# Minibinder variants against an Achromobacter CdiI protein

An exposed leucine, flanked by an aspartate and a phenylalanine, marks the site on this target, a CdiI immunity protein domain-containing protein from an unclassified Achromobacter. All structures and binding changes here are computed, and none is confirmed by measurement.

Target sequence: MDIDPDSELEQFLGAYFHEDYDLFGDTIEEIALCYKRVTSPDRIKQVCVEMDAFVAKYGAEAEVVFARHWGSFDPKLWGHSVASFFDELKRVLNR

Starting 65-residue minibinder: PSESRRIMARIAHLMFRRVIEEGVDLEEVLRELREVARYMGLDPEGEAENLREAVERERRKRARQ

The two are predicted to dock like this:
Amino acid sequence: MDIDPDSELEQFLGAYFHEDYDLFGDTIEEIALCYKRVTSPDRIKQVCVEMDAFVAKYGAEAEVVFARHWGSFDPKLWGHSVASFFDELKRVLNR
Amino acid sequence: PSESRRIMARIAHLMFRRVIEEGVDLEEVLRELREVARYMGLDPEGEAENLREAVERERRKRARQ
Repeated sequence: MDIDPDSELEQFLGAYFHEDYDLFGDTIEEIALCYKRVTSPDRIKQVCVEMDAFVAKYGAEAEVVFARHWGSFDPKLWGHSVASFFDELKRVLNR
Repeated sequence: PSESRRIMARIAHLMFRRVIEEGVDLEEVLRELREVARYMGLDPEGEAENLREAVERERRKRARQ
């Protein structure tokens, strides 16, 4: 359904993977590290939980729902599905 | 508030343009960014370092042209 505007996932994707995402870096890794630098370990854990919940909730519809909410950034142009994009983000955030 | 990170990212973008396009002193802009981040309950030093890195990245790109 609608993404909670107070969710950590919305705060992450809405701020860092929106229209001006290239300010924060040239790669998914560089962009995600900008978020990690300013985010507590508890919120990082929460955003990873929310990414897992998103994929589990939407399944085959994940691509359409992602595009509806954060469509200024297209994971396919970076060689990712939504699920693999979230896997890459979690990998960077958990280093 | 839930929108503060989105607002902070937009402010950081505007401040980036002030340095890169208008020639405003980076350290002056970073001081202002820290004050905004503090007011919004965010991480002033982390936000400033993110902006410094963005400016340094852009300067390196332009030096290669």

Each variant is made from the baseline, the best design so far. Mutated residues belong to the binder, and their contact partners to the target.

1. Lysine in place of His13 and glutamine in place of Phe16 change helix 1 residues that touch Leu23, with His13 also meeting Asp20. At first pass, the pair seems to help predicted binding, and it becomes the baseline. The partners stay the same, so contacts do not explain the gain.

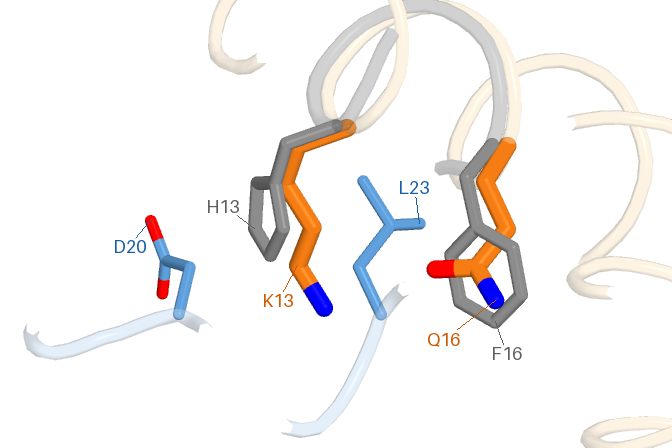
Lys13 and Gln16 (orange) replace His13 and Phe16 (gray) beside target Asp20 and Leu23 (blue). Only one of the repeated predictions is pictured each time, with dashes for its possible hydrogen bonds; the text goes by what most predictions agree on, which may be fewer bonds.

2. Aspartate goes in place of Gly46, which grazes Arg37 and Val38, and leucine in place of Lys61, which salt-bridges Asp26. Predicted affinity turns out far lower. No reliable bound structure emerges; crowding at 46 and the missing charge at 61 are both possible causes.

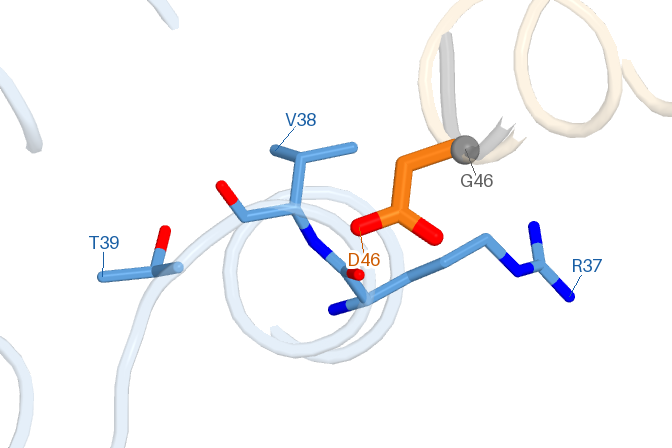
Asp46, overlaid on the earlier pose, with target Arg37, Val38 and Thr39.

3. Glutamine goes in place of Arg5, which salt-bridges Glu8, lies against Gln11 and Tyr35, hydrogen-bonds to Thr39 and sits near like-charged Arg43. The computed outlook is strongly negative. Gln5 only hydrogen-bonds to Arg43, and binder Ser2 loses Asp6. Giving up these contacts with little in return probably loosens the N-terminal end.

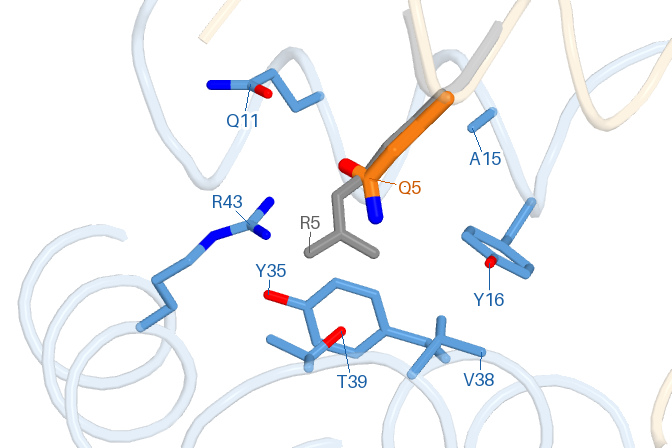
Gln5 with target Gln11, Tyr35, Thr39 and Arg43.

4. Tryptophan goes in place of Arg5, arginine of Gln16 (on Leu23), methionine of Glu49 (against Arg37) and lysine of Glu53 (salt-bridged to Arg37). The predicted verdict is greatly reduced binding. Trp5 reaches Tyr16 and Tyr35, but binder Ser2 loses its contacts and Lys53 brings positive charge to Arg37, a plausible source of repulsion.

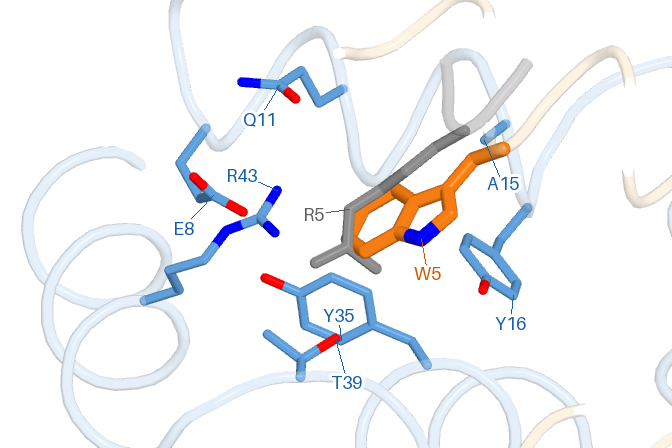
Trp5 with target Gln11, Tyr16, Tyr35 and Arg43.

5. Glutamine in place of Arg5 returns, with phenylalanine for Asp43 and aspartate for Glu47 (both on Val38), and tyrosine for Glu49 (on Arg37). Versus the baseline, modelled binding is much weaker. Gln5 meets Ala15, Tyr49 meets Phe24, and Val38 contact fades, suggesting a shifted binder.

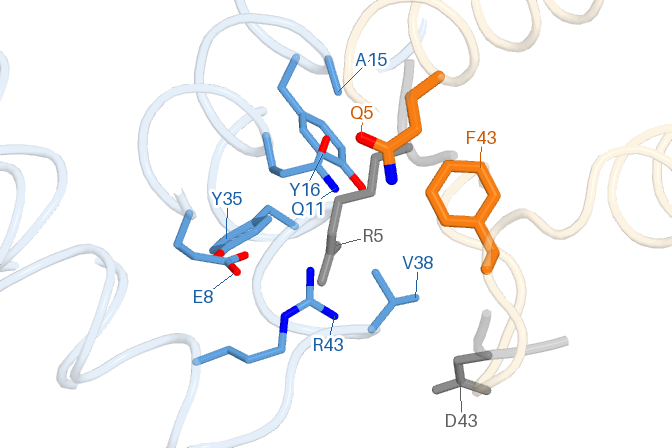
Gln5 and Phe43 with target Ala15, Tyr16 and Val38.

6. Alanine goes in place of Ser4 and glutamate of Leu14, neither in steady contact, with leucine for Gln16 (on Leu23) and phenylalanine for Glu47 (on Val38). The variant is predicted to underperform the baseline badly. Leu16 and Phe47 keep those partners, but binder Arg5 loses Tyr35 and Thr39, so the cost may be indirect.

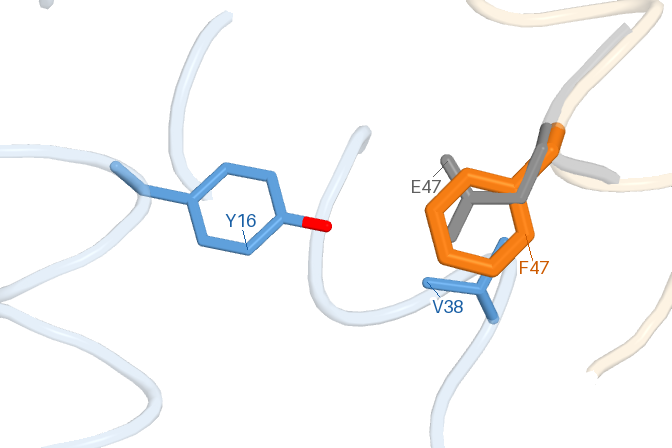
Phe47 with target Tyr16 and Val38.

7. Arginine goes in place of Lys61, the helix 3 residue salt-bridged to Asp26. The mutation seems to help predicted binding and is carried forward. Arg61 keeps the bridge, rests against Asp22 and hydrogen-bonds to its backbone. The broader guanidinium group probably lets it span both residues.

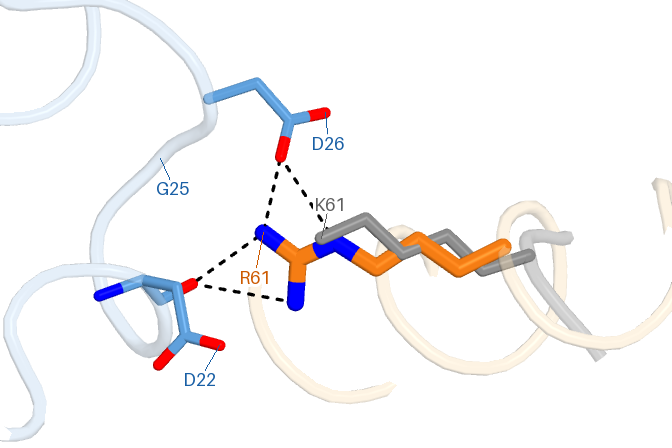
Arg61 with target Asp22, Gly25 and Asp26.

8. Asparagine goes in place of Arg5 (on Gln11, Tyr35 and Thr39), glutamate of Asp43 (on Val38), histidine of Glu53 (paired with Arg37) and phenylalanine of Ala54 (on Leu23). Computed affinity turns out far lower. Phe54 adds Phe24 and Cys34, but Asn5 meets only Ala15 and His53 scarcely reaches Arg37. The losses apparently outweigh the added nonpolar contact.

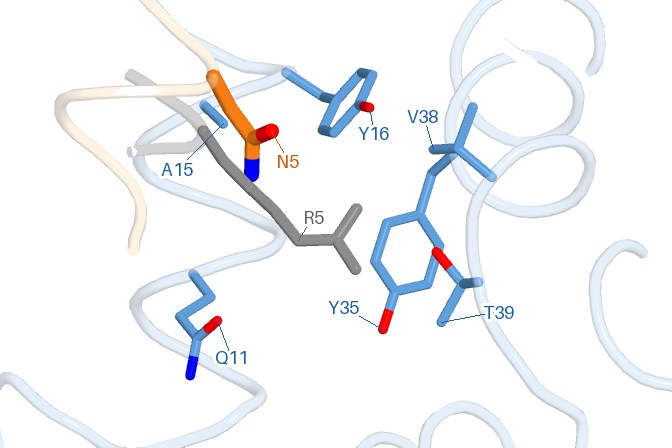
Asn5 with target Gln11, Ala15, Tyr35 and Thr39.

9. Glycine in place of Arg5 comes with asparagine for Glu3, isoleucine for Met8 and glutamate for Leu14, the latter three lacking steady contacts. The modelled outlook is positive, and all four mutations enter the baseline. Asn3 lies against Gln11 and hydrogen-bonds to the Glu10 and Gln11 backbone, Gly5 skims Ala15, and binder Arg6 trades its Glu10 salt bridge for His18 contact. The backbone bonds may compensate for losing Arg5.

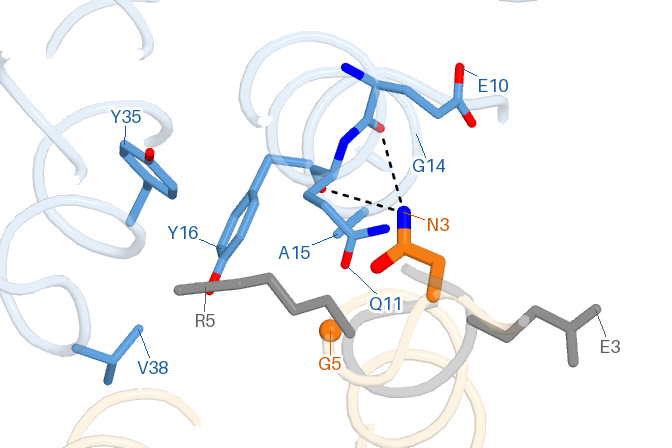
Gly5 and Asn3 with target Glu10, Gln11 and Ala15.

10. Histidine goes in place of Arg57, which hydrogen-bonds to the Leu23 and Phe24 backbone and covers Gly25. The predicted verdict is reduced binding. His57 keeps Gly25 but bonds to Asp26 instead, probably a poor substitute for arginine's hold on the backbone.

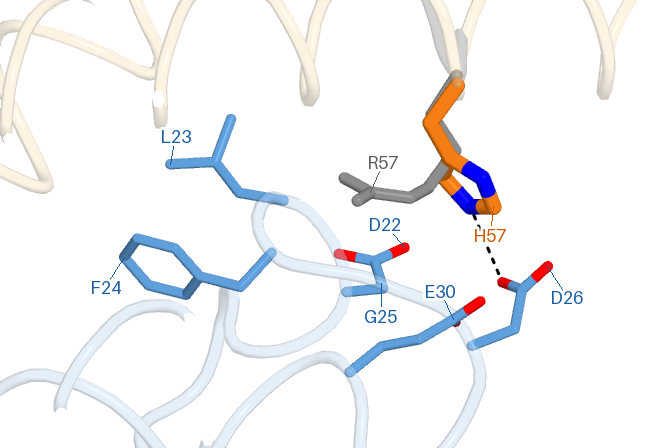
His57 with target Leu23, Phe24, Gly25 and Asp26.

11. Phenylalanine in place of Arg57 joins isoleucine for Pro1 (on target Pro5), serine for Gly5 (near Ala15) and glutamine for Glu49 (on Arg37). Against the baseline, expected binding is much weaker. Phe57 touches Gly25 and Asp26, but its ring cannot donate hydrogen bonds, and binder Asn3 loses its backbone bonds. Both losses may contribute.

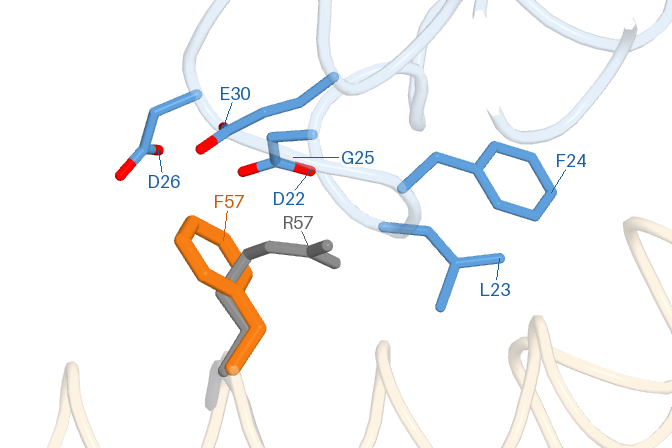
Phe57 with target Leu23, Phe24, Gly25 and Asp26.

12. Alanine goes in place of Asn3, the loop residue bonded to the Glu10 and Gln11 backbone. As modelled, the variant underperforms the baseline. Ala3 makes no lasting contact, which supports a contribution from the asparagine's amide, even though binder Arg6 regains Glu10.

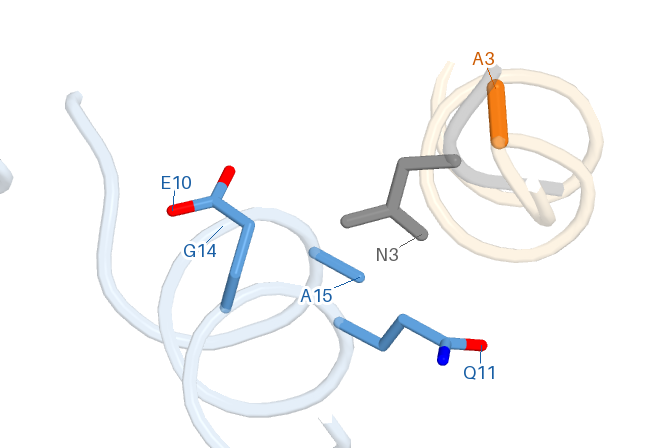
Ala3 with target Glu10 and Gln11.

13. Leucine goes in place of Gly46 (near Arg37 and Val38) and methionine in place of Asn50, which hydrogen-bonds to Arg37 and the Cys34 backbone. The pair seems to hurt predicted binding. Leu46 meets Val38 and Met50 meets Phe24, while binder Asn3 and Arg6 lose bonds to Gln11 and Gly14. Nonpolar contact apparently fails to repay the lost hydrogen bonds.

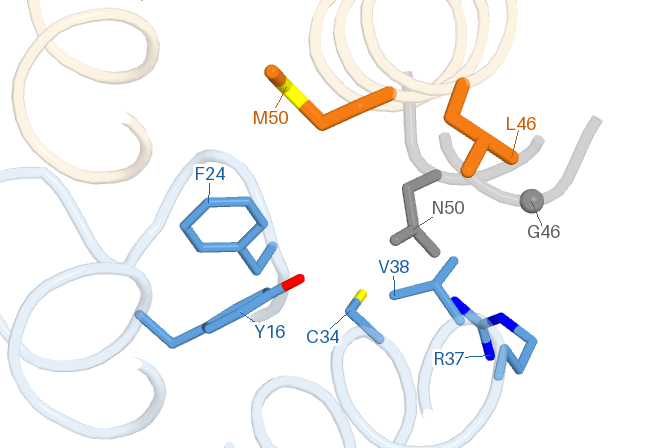
Met50 and Leu46 with target Phe24, Cys34, Arg37 and Val38.

14. Leucine goes in place of Gly5 (near Ala15) and aspartate in place of Asn50 (on Cys34 and Arg37). Predicted affinity turns out far lower. Leu5 reaches Tyr16 and Tyr35 and Asp50 salt-bridges Arg37, but positions 3 and 50 lose their bonds to the target backbone. Leucine may displace the N-terminal end, and aspartate lacks asparagine's donor group.

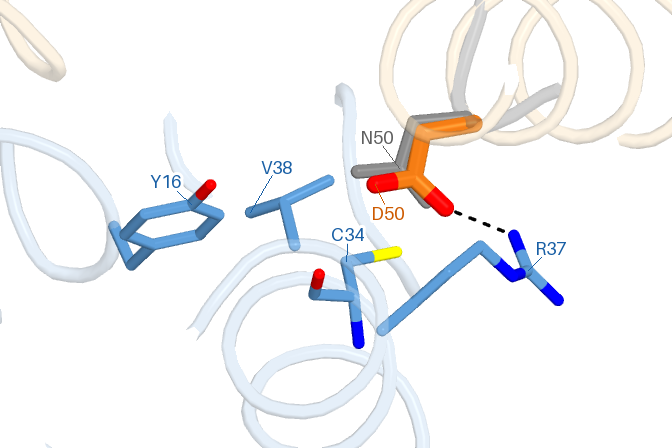
Asp50 with target Cys34, Arg37 and Val38.

15. Tryptophan goes in place of Gly5 (near Ala15), asparagine of Arg6 (on Gly14, Ala15 and His18), methionine of Asp43 (on Val38) and tyrosine of Arg57 (on Leu23 through Gly25). The computed outlook is strongly negative. The complex cannot be modelled reliably, though removing both backbone-bonding arginines is a plausible cause.

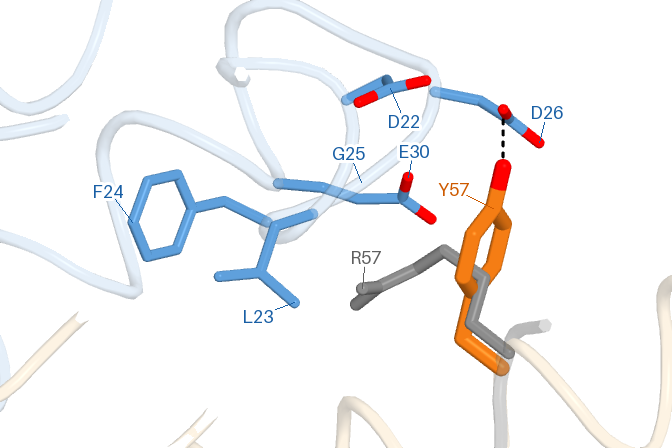
Tyr57 with target Leu23, Phe24 and Gly25.

16. Serine goes in place of Arg57, the donor to the Leu23 and Phe24 backbone. The predicted verdict is sharply reduced binding. Ser57 has no stable partner, probably being too short, and binder Arg61 loses Asp22 while Arg6 loses its Gly14 bond.

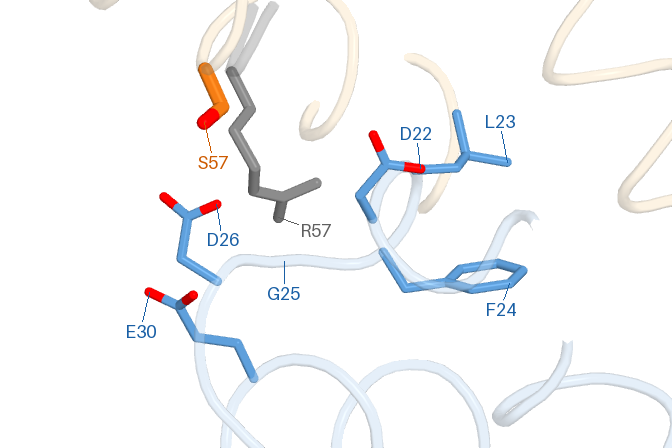
Ser57 with target Asp22, Leu23, Phe24 and Gly25.

17. Methionine goes in place of Ala9 (on Phe24), glutamate of Ala12 (grazing Leu23), glutamine of Glu47 (on Val38) and alanine of Glu53 (paired with Arg37). Versus the baseline, modelled binding is much weaker. Met9 and Gln47 keep their partners, but Ala53 and binder Asn3 lose theirs. Added bulk near Phe24 and the missing salt bridge may both matter.

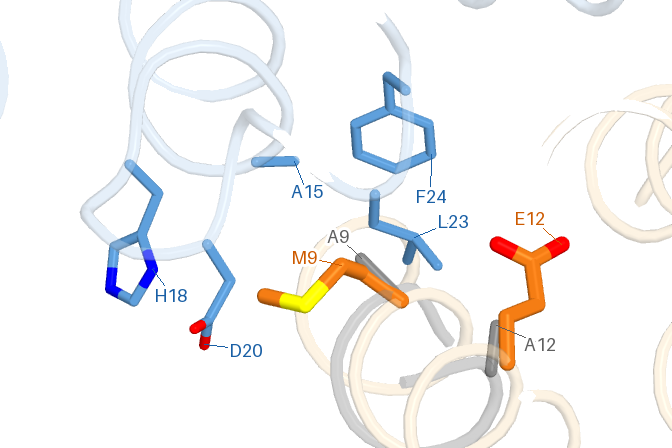
Met9 and Glu12 with target Leu23 and Phe24.

The best design is variant 9, predicted to bind far better than the start, with a confidently modelled interface. It carries Asn3, Gly5, Ile8, Lys13, Glu14, Gln16 and Arg61.

Final sequence: PSNSGRIIARIAKEMQRRVIEEGVDLEEVLRELREVARYMGLDPEGEAENLREAVERERRRRARQ

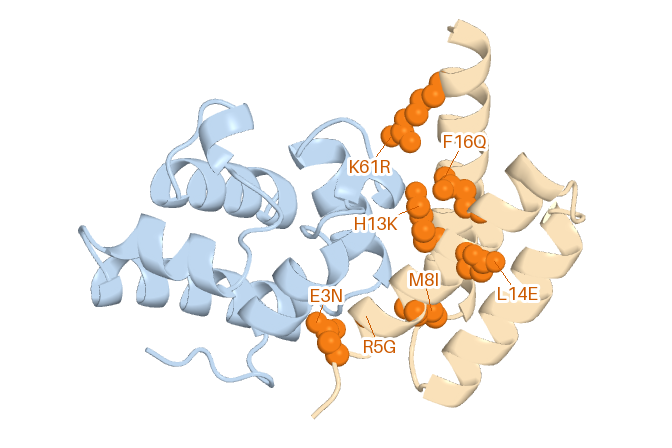
The final complex, with the target pale blue, the binder pale orange and side chains changed from the start as orange spheres.

The predictions favor side chains that hydrogen-bond to the target's backbone: Asn3 to Glu10 and Gln11, Arg6 to Gly14, Asn50 to Cys34, Arg57 to Leu23 and Phe24, and Arg61 to Asp22, alongside its Asp26 salt bridge. Single mutations support positions 3, 57 and 61; evidence for 6 and 50 comes from combinations. Around these, the favored binder keeps small Ala9 and Ala54 against Phe24 and Leu23, polar Lys13 and Gln16 along Leu23, Asp43 and Glu47 on Val38, and acidic Glu49 and Glu53 facing Arg37.

Binder position 5 appears to depend on context: arginine beats glutamine in the earlier design, while glycine does well alongside Asn3. Every variant that enlarges Gly5 fares much worse, though each carries other mutations. The predictions also argue against replacing Arg57, removing the negative charge at 53, or trading backbone hydrogen bonds for hydrophobic bulk.